# Antibody recognition of a FeoA-like protein

The target was a FeoA-like domain-containing protein from Bacillota, a member of a family associated with ferrous iron transport. Its site combined a largely hydrophobic strand surface with exposed basic side chains and the beginning of a helix.

Target sequence: MEQTIKLSQGRIGNTYTVQKMELPINIEKRLEALGMTHGTSVLILNSKSRGVLIVKVRGTRFALGRNITENIQVGGTA

Starting antibody Fv: VH: QVQLVQSGAEVKKPGASVKVSCKASGYTFTSHDIHWVRQAPGQGLEWMGWIEPKYEVTNYAQKVQGRVTMTADTSTSTAYMDLRSLRSDDTAVYYCARWVDGIGLEVWGQGTTVTVSS VL: DIVMTQTPLSLSVTPGQPASISCKSSQSVVDYDGVALLYWYLQKPGQPPQLLIYEASKRFSGVPDRFSGSGSGTDFTLKISRVEAEDVGIYYCMQELHVSYTFGQGTKVEIK

A model of the two together, with the target as the first chain:
Amino acid sequence: MEQTIKLSQGRIGNTYTVQKMELPINIEKRLEALGMTHGTSVLILNSKSRGVLIVKVRGTRFALGRNITENIQVGGTA
Amino acid sequence: QVQLVQSGAEVKKPGASVKVSCKASGYTFTSHDIHWVRQAPGQGLEWMGWIEPKYEVTNYAQKVQGRVTMTADTSTSTAYMDLRSLRSDDTAVYYCARWVDGIGLEVWGQGTTVTVSS
Amino acid sequence: DIVMTQTPLSLSVTPGQPASISCKSSQSVVDYDGVALLYWYLQKPGQPPQLLIYEASKRFSGVPDRFSGSGSGTDFTLKISRVEAEDVGIYYCMQELHVSYTFGQGTKVEIK
């Protein structure tokens, strides 16, 4: 039905919707505290070397390493 | 030529704060991260964190998390490192350095000596 | 945090002779693309550090070819084929995996 990609595959300037996170519990709780939960929009602001993404979630900007972005499934936004 | 020029030496008492500046020139300030690295007397290098100046995104070393704030002023091409609740073991030379993706910490500031003593 | 351990911590070398410095990481510093995120810096007396090697084995612009880096996974080496007076200082390895940055303790290189 809905096609998903890994957040690590996202493009700069695009917004994606969080579908699933497969991360250690402590990391998921940290991301939830930053506002990153199922159904949340994630805007990719920038991409750095080694797969680091600068993202914006609910007005908060932060960096995510590839070890995190490889384990977050996202879909396109409407 | 790329250059990072830091503010002058500081002497502080325990419990105070210090704000070190790092003025960049010779490149587009928002195109590269600025890292902060400190070195206690006779000790090795300790990474403190970085700032991405375009969006002001920061990442701090766990050891200083909660006591450090890194900011950037793009209108003056200046990065700042504010370290609060100073302790004697914060006595160090504080460096800023420009990160070049795929290469590393290529250009370093001259260092700022911060002395914390009672 | 990834701990970086350098050996030896101090090294005294006759001019013109080789030097070798080991850096071991507590876990692999190789990224998803197979690139070792391992760097070497030199801090000459009274100066800020300067970059020598990136990606374990690539020399930064202007670094003499007597400096070479090698290694993989957790075990890395910096070699100086013929030590010169200007090579005196403290050498640091550094890793960059997962937006985590840690330095080794440093290796002081002196001429005897």

Heavy- and light-chain residues carry the prefixes H: and L:, while target residues have none. Numbering is sequential along each chain and follows no antibody scheme. All structures were computed, so every effect on binding is a prediction, not a measurement.

In the starting design, CDR-H2 lay against L45, I54, R61, F62 and A63. H:D33 paired with K48, CDR-H3 met S49, and the light chain reached R50, V52 and the helical residues R66, N67 and E70. Each candidate was made from the best design so far and compared with it, and only improvements were carried forward.

## Candidate 1: L:Y32S

Given L:Y32S, the antibody was predicted to bind better. The CDR-L1 tyrosine had rested against R66, N67 and E70. Serine instead hydrogen-bonded to R66 and E70, and neighboring L:D31 gained a salt bridge to R66, although L:E55 lost its packing on R50. A small hydroxyl side chain apparently suited this charged helix better than a broad ring. The replacement was kept.

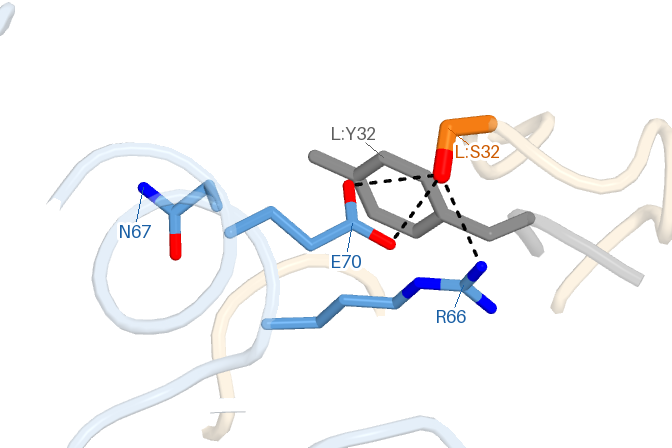
L:Y32S is shown with the old side chain in gray, the new one in orange, and target residues R66, N67 and E70 in blue. In every panel, a dashed line is a polar contact in that particular model; a bond that most other predictions lack is treated as absent in the text.

## Candidate 2: L:L37Y

The predicted binding outlook for L:L37Y was negative. Leucine in CDR-L1 had only grazed R50, whereas tyrosine packed against it, but L:S32 lost its hydrogen bond to E70. The added contact may have come at the expense of the loop's fit to the helix.

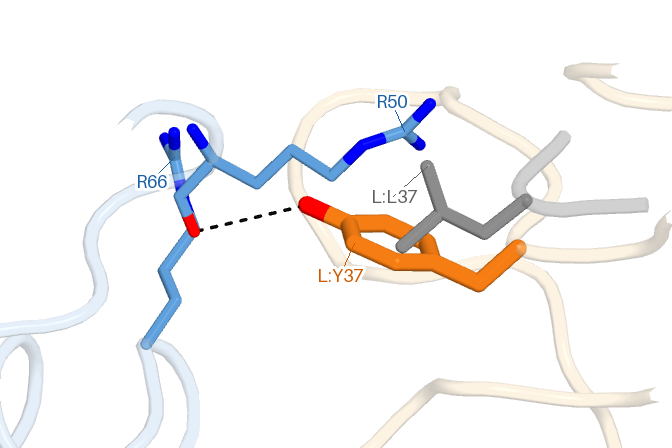
L:L37Y is shown beside target residues R50 and R66.

## Candidate 3: H:Y55V

Modeling suggested that, upon H:Y55V, the antibody lost much of its affinity. This CDR-H2 tyrosine had lain against L45 and R61 on the strands. The variant could not be placed reliably on the target, but a short, branched valine plausibly could not span the same surface.

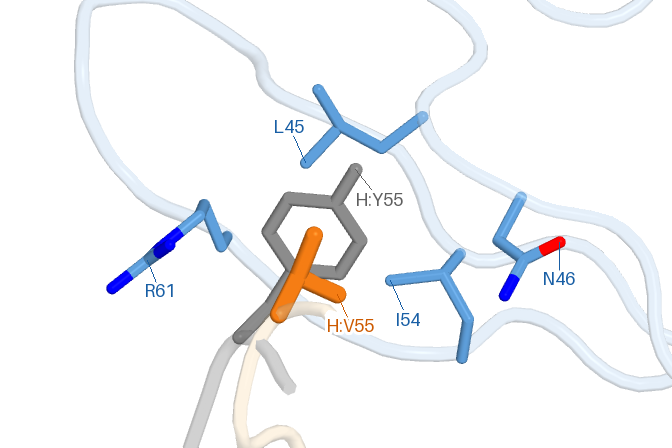
H:Y55V is shown with target residues L45, N46, I54 and R61.

## Candidate 4: H:Y55Q

All told, the H:Y55Q variant was expected to bind more weakly. Glutamine still touched L45 and reached I54, but gave up the packing on R61. An aromatic ring offers a flat face to both leucine and arginine, which a flexible amide probably replaced only in part.

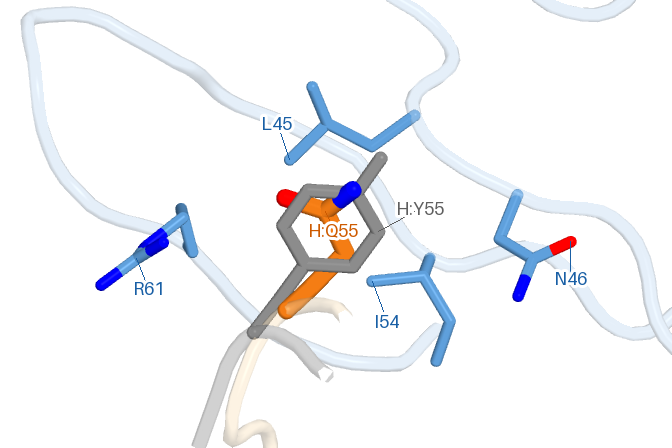
H:Y55Q is shown with target residues L45, N46, I54 and R61.

## Candidate 5: H:E52N and L:D31E

Against the best design so far, the computed outcome of H:E52N with L:D31E was strongly negative. Asparagine in CDR-H2 preserved the packing on I54. In CDR-L1, the longer glutamate exchanged a salt bridge to R66 for simple packing and came near the like charge of E70.

The L:S32 bond to E70 and the L:D33 bridge to R66 also disappeared, despite new hydrogen bonds elsewhere to K48 and S49. Repulsion may have contributed, but this candidate did not separate the two replacements.

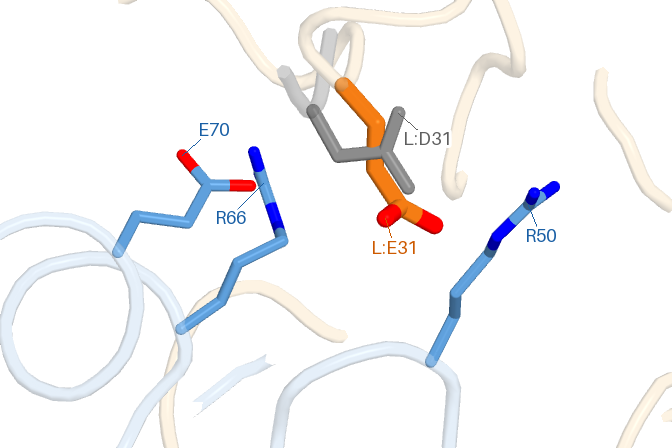
L:D31E is shown near target residues R50, R66 and E70, with the old binder laid onto the new pose.

## Candidate 6: H:Y55D

With H:Y55D, the antibody was predicted to bind far worse, and no dependable complex emerged. Aspartate might in principle have paired with R61, but it lacked the ring that had covered both R61 and L45. As with valine and glutamine, lost packing was a likely cause.

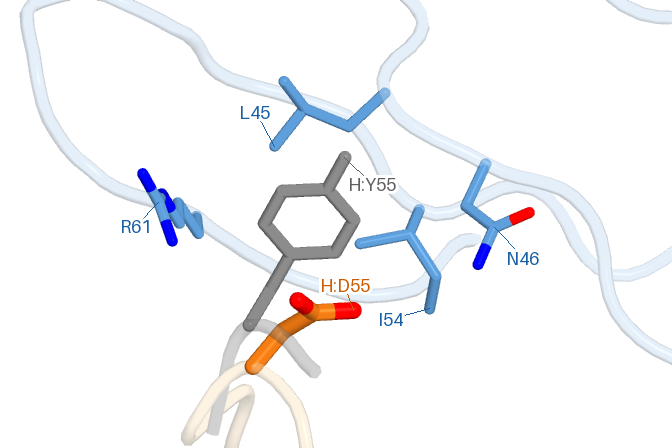
H:Y55D is shown with target residues L45, N46, I54 and R61.

## Candidate 7: L:H98D

For L:H98D, the modeled outlook was roughly neutral. The CDR-L3 histidine had packed against N67 and hydrogen-bonded to it, while aspartate only skimmed G65, R66 and N67. Elsewhere, new packing on I54, R50 and R66 may have offset lost polar contacts to S49 and R66. Histidine was retained.

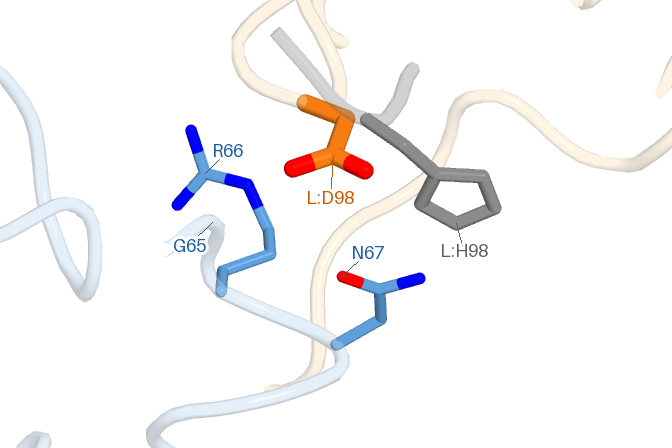
L:H98D is shown beside target residues G65, R66 and N67.

## Candidate 8: H:D33S

Modeling indicated that the antibody gained affinity upon H:D33S. The CDR-H1 aspartate had formed a salt bridge with K48, whereas serine hydrogen-bonded to the lysine and packed against it. H:H35 also bonded to K48, H:W50 reached I54 and H:Y55 reached N46, although some polar contacts to S49 and R66 were lost.

Burying a carboxylate carries a desolvation cost, so a small neutral partner may have allowed a closer, less costly fit. H:D33S joined L:Y32S in the best design so far.

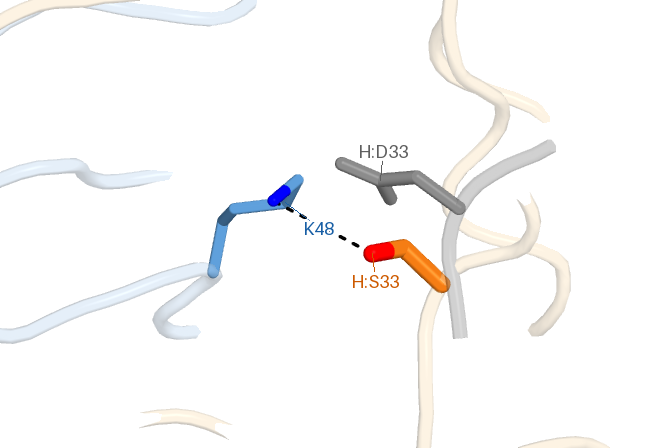
H:D33S is shown beside target residue K48.

## Candidate 9: H:W99M and L:D31L

Overall, the variant with H:W99M and L:D31L was predicted to bind much more weakly. The CDR-H3 tryptophan had hydrogen-bonded to S49, and methionine found no lasting contact. L:D31, which by then paired with R50, became a leucine that merely lay against R50 and R66. L:E55 gained a bridge to R50, but heavy-chain contacts to K48 and I54 were lost. Each replacement removed a polar interaction, and either could have mattered.

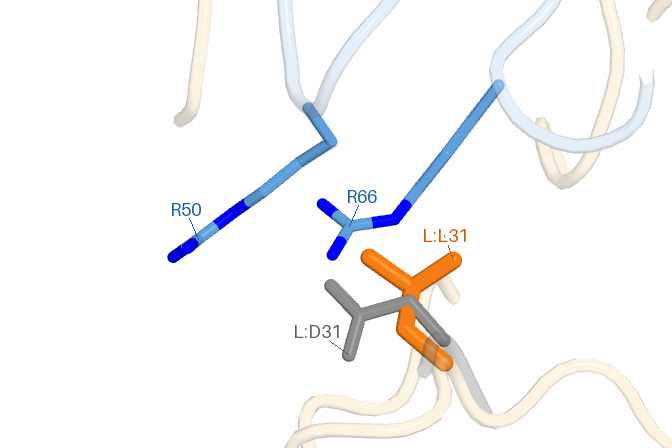
L:D31L is shown beside target residues R50 and R66.

## Candidate 10: L:L37Y

Computed against the best design so far, now carrying H:S33, L:L37Y was strongly negative for binding. Leucine had packed on R66, while tyrosine hydrogen-bonded to R66 and leaned on R50. The salt bridge to R50 passed from L:D33 to L:E55. The ring may have disturbed the pairing around this arginine, though the contacts did not explain the size of the loss.

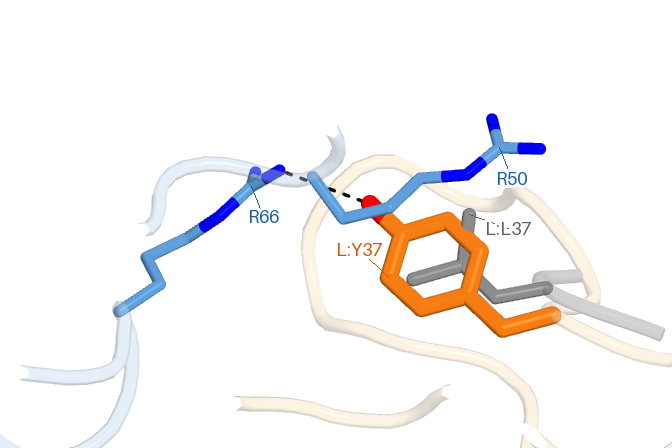
L:L37Y is shown with target residues R50 and R66.

## Candidate 11: H:Y55F and H:V57I

Given H:Y55F and H:V57I, the antibody was expected to bind far worse. Tyrosine had covered L45, N46 and R61, and valine had nestled among I54, R61, F62 and A63. The variant had no trustworthy bound arrangement. Losing a hydroxyl, adding a carbon in a snug space, or both may have spoiled the fit.

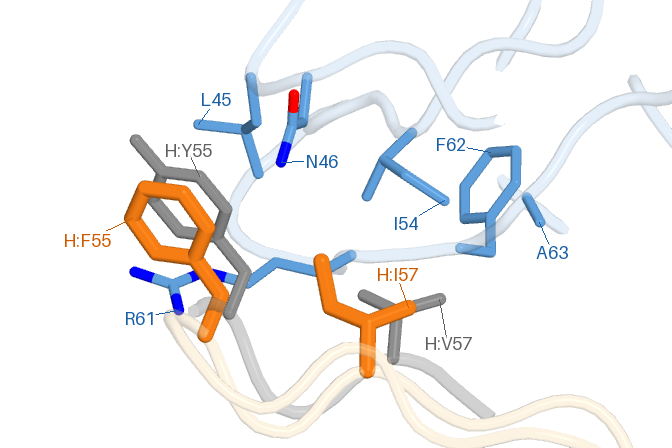
H:Y55F and H:V57I are shown with target residues L45, N46, I54, R61, F62 and A63.

## Candidate 12: H:W50Y and L:V99I

The computed outlook for H:W50Y with L:V99I was strongly negative. The CDR-H2 tryptophan had spanned K48, I54 and A63, while the CDR-L3 valine had lightly brushed V52, A63, L64 and G65. A smaller ring might have covered too little, or isoleucine might have crowded the interface, but the modeled complex was too uncertain to tell.

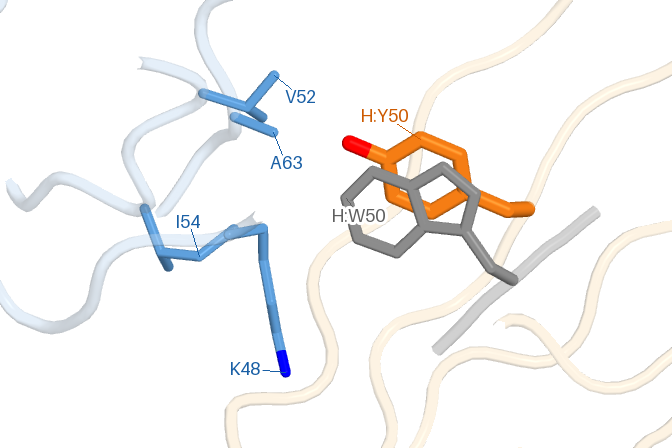
H:W50Y is shown with target residues K48, V52, I54 and A63.

## Candidate 13: H:E52V

Modeling suggested a large loss of affinity upon H:E52V. Valine maintained the glutamate's packing against I54 but could not form its hydrogen bond to N46. Hydrophobic contact alone therefore seemed insufficient at this CDR-H2 position.

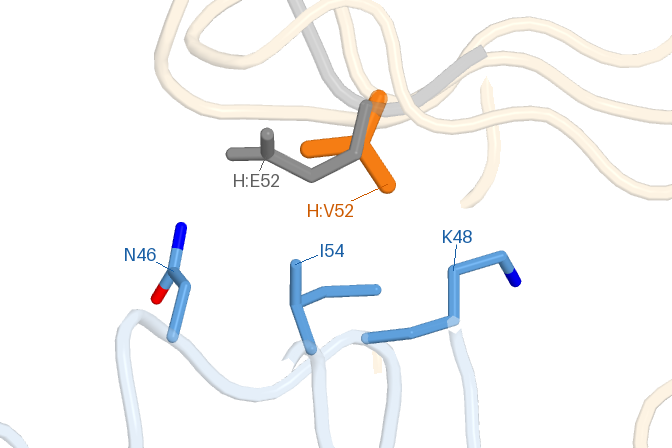
H:E52V is shown with target residues N46, K48 and I54.

## Candidate 14: H:S33K

All told, the H:S33K variant was predicted to bind much more weakly. Serine had both touched and hydrogen-bonded to K48. No reliable placement was found with lysine, which would probably have brought excess bulk and a like charge up against that residue.

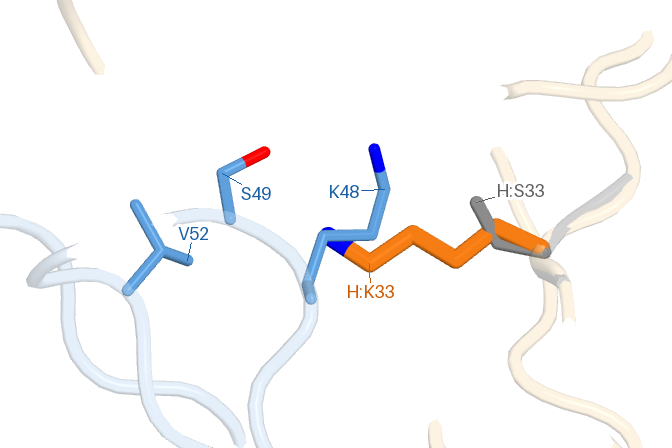
H:S33K is shown near target residues K48, S49 and V52, with the variant laid onto the earlier design's pose.

## Candidate 15: H:E52N

Relative to the best design so far, H:E52N alone was computed to be strongly unfavorable. Glutamate had bonded to N46 and packed on I54, but the variant's contacts could not be assigned with confidence. Since both asparagine and valine fared poorly, the position probably needed glutamate's reach, its carboxylate, or both.

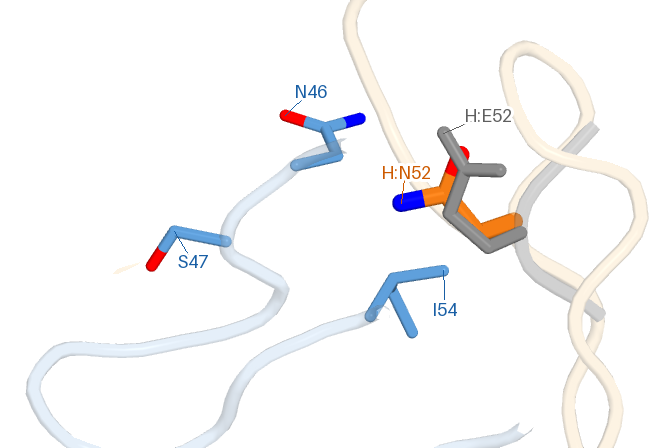
H:E52N is shown near target residues N46, S47 and I54, with the variant laid onto the earlier design's pose.

## Candidate 16: L:S32E and L:V99S

With L:S32E and L:V99S, the antibody was predicted to bind far worse. Glutamate gained a salt bridge to R66 but put a negative charge beside E70, the former serine's hydrogen-bond partner. In CDR-L3, L:S99 retained only a faint contact with V52.

Other contacts shifted too: L:D33 turned from R50 to R66, and L:E96 lost its backbone hydrogen bond to R66. Repulsion from E70 was a plausible cause, though neither replacement was tried alone.

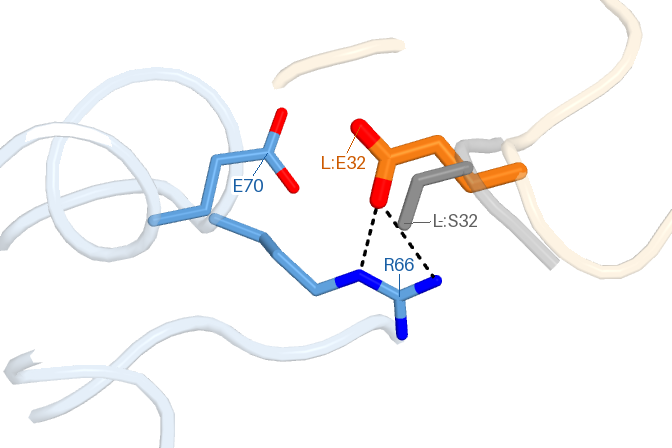
L:S32E is shown beside target residues R66 and E70.

## Candidate 17: L:E96D and L:H98D

The predicted outlook for L:E96D with L:H98D was about neutral. The shorter L:D96 preserved both the salt bridge and the backbone hydrogen bond to R66. L:D98 gave up histidine's hold on N67 for glancing contacts, again suggesting that this hold was dispensable. Neither CDR-L3 replacement was kept.

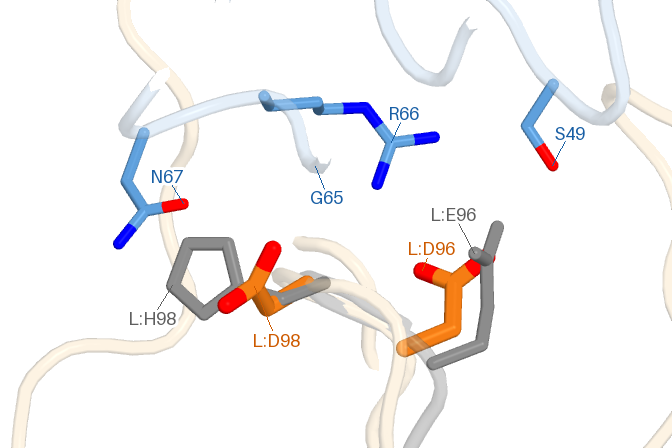
L:E96D and L:H98D are shown with target residues S49, G65, R66 and N67.

## Candidate 18: H:P53I and L:L37Y

Modeling suggested that, upon H:P53I and L:L37Y together, the antibody gained affinity. Neither proline nor isoleucine in CDR-H2 made a persistent target contact. Tyrosine kept leucine's packing on R66 and added a hydrogen bond to it, while L:E96 gained a bond to S49.

L:L37Y alone had fared far worse in the same background, so the benefit depended on H:P53I, which was never tried by itself. Removing proline may have relaxed the loop, but direct contacts did not explain the reversal. Both replacements were kept.

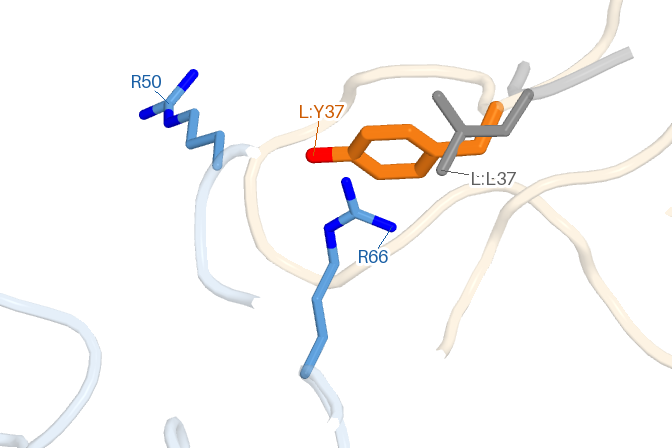
L:L37Y is shown next to target residues R50 and R66.

## The overall best design

Candidate 18, carrying H:D33S, H:P53I, L:Y32S and L:L37Y, ranked highest. It was predicted to bind far better than the starting design, and its interface was modeled with confidence.

Final sequence: VH: QVQLVQSGAEVKKPGASVKVSCKASGYTFTSHSIHWVRQAPGQGLEWMGWIEIKYEVTNYAQKVQGRVTMTADTSTSTAYMDLRSLRSDDTAVYYCARWVDGIGLEVWGQGTTVTVSS VL: DIVMTQTPLSLSVTPGQPASISCKSSQSVVDSDGVAYLYWYLQKPGQPPQLLIYEASKRFSGVPDRFSGSGSGTDFTLKISRVEAEDVGIYYCMQELHVSYTFGQGTKVEIK

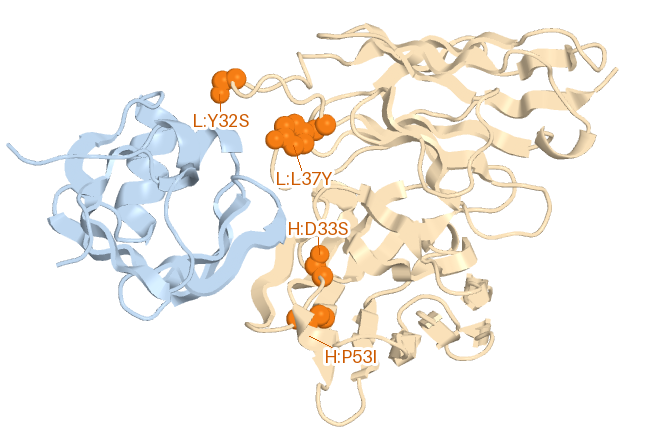
The whole final complex is shown with the target in pale blue, the binder in pale orange, and the side chains that differ from the start as orange spheres.

## What the target wanted from a binder

On the strands, the predictions favored a closely fitted CDR-H2: tryptophan at H:50 over K48, I54 and A63, tyrosine at H:55 across L45, N46 and R61, compact valine at H:57, and glutamate at H:52 reaching N46. The evidence was firmest for H:52 and H:55, which were varied alone.

At K48, they favored a small neutral hydrogen-bonding residue at H:33, supported by H:H35 and L:Y101, with H:W99 bonding to neighboring S49. The arginines R50 and R66 took acidic partners, L:D33 and L:E96 respectively, and aspartate also appeared tolerable at L:96. Serine was preferred at L:32, whereas L:98 accepted either histidine or aspartate. Tyrosine at L:37 was favored only alongside H:P53I.

The predictions argued against removing the ring at H:55, shortening H:52, or facing K48 with another lysine. More tentatively, they disfavored longer acids at L:31 and L:32, where a side chain near R66 also approached E70, a like charge that remained close to L:D31 even in the final design.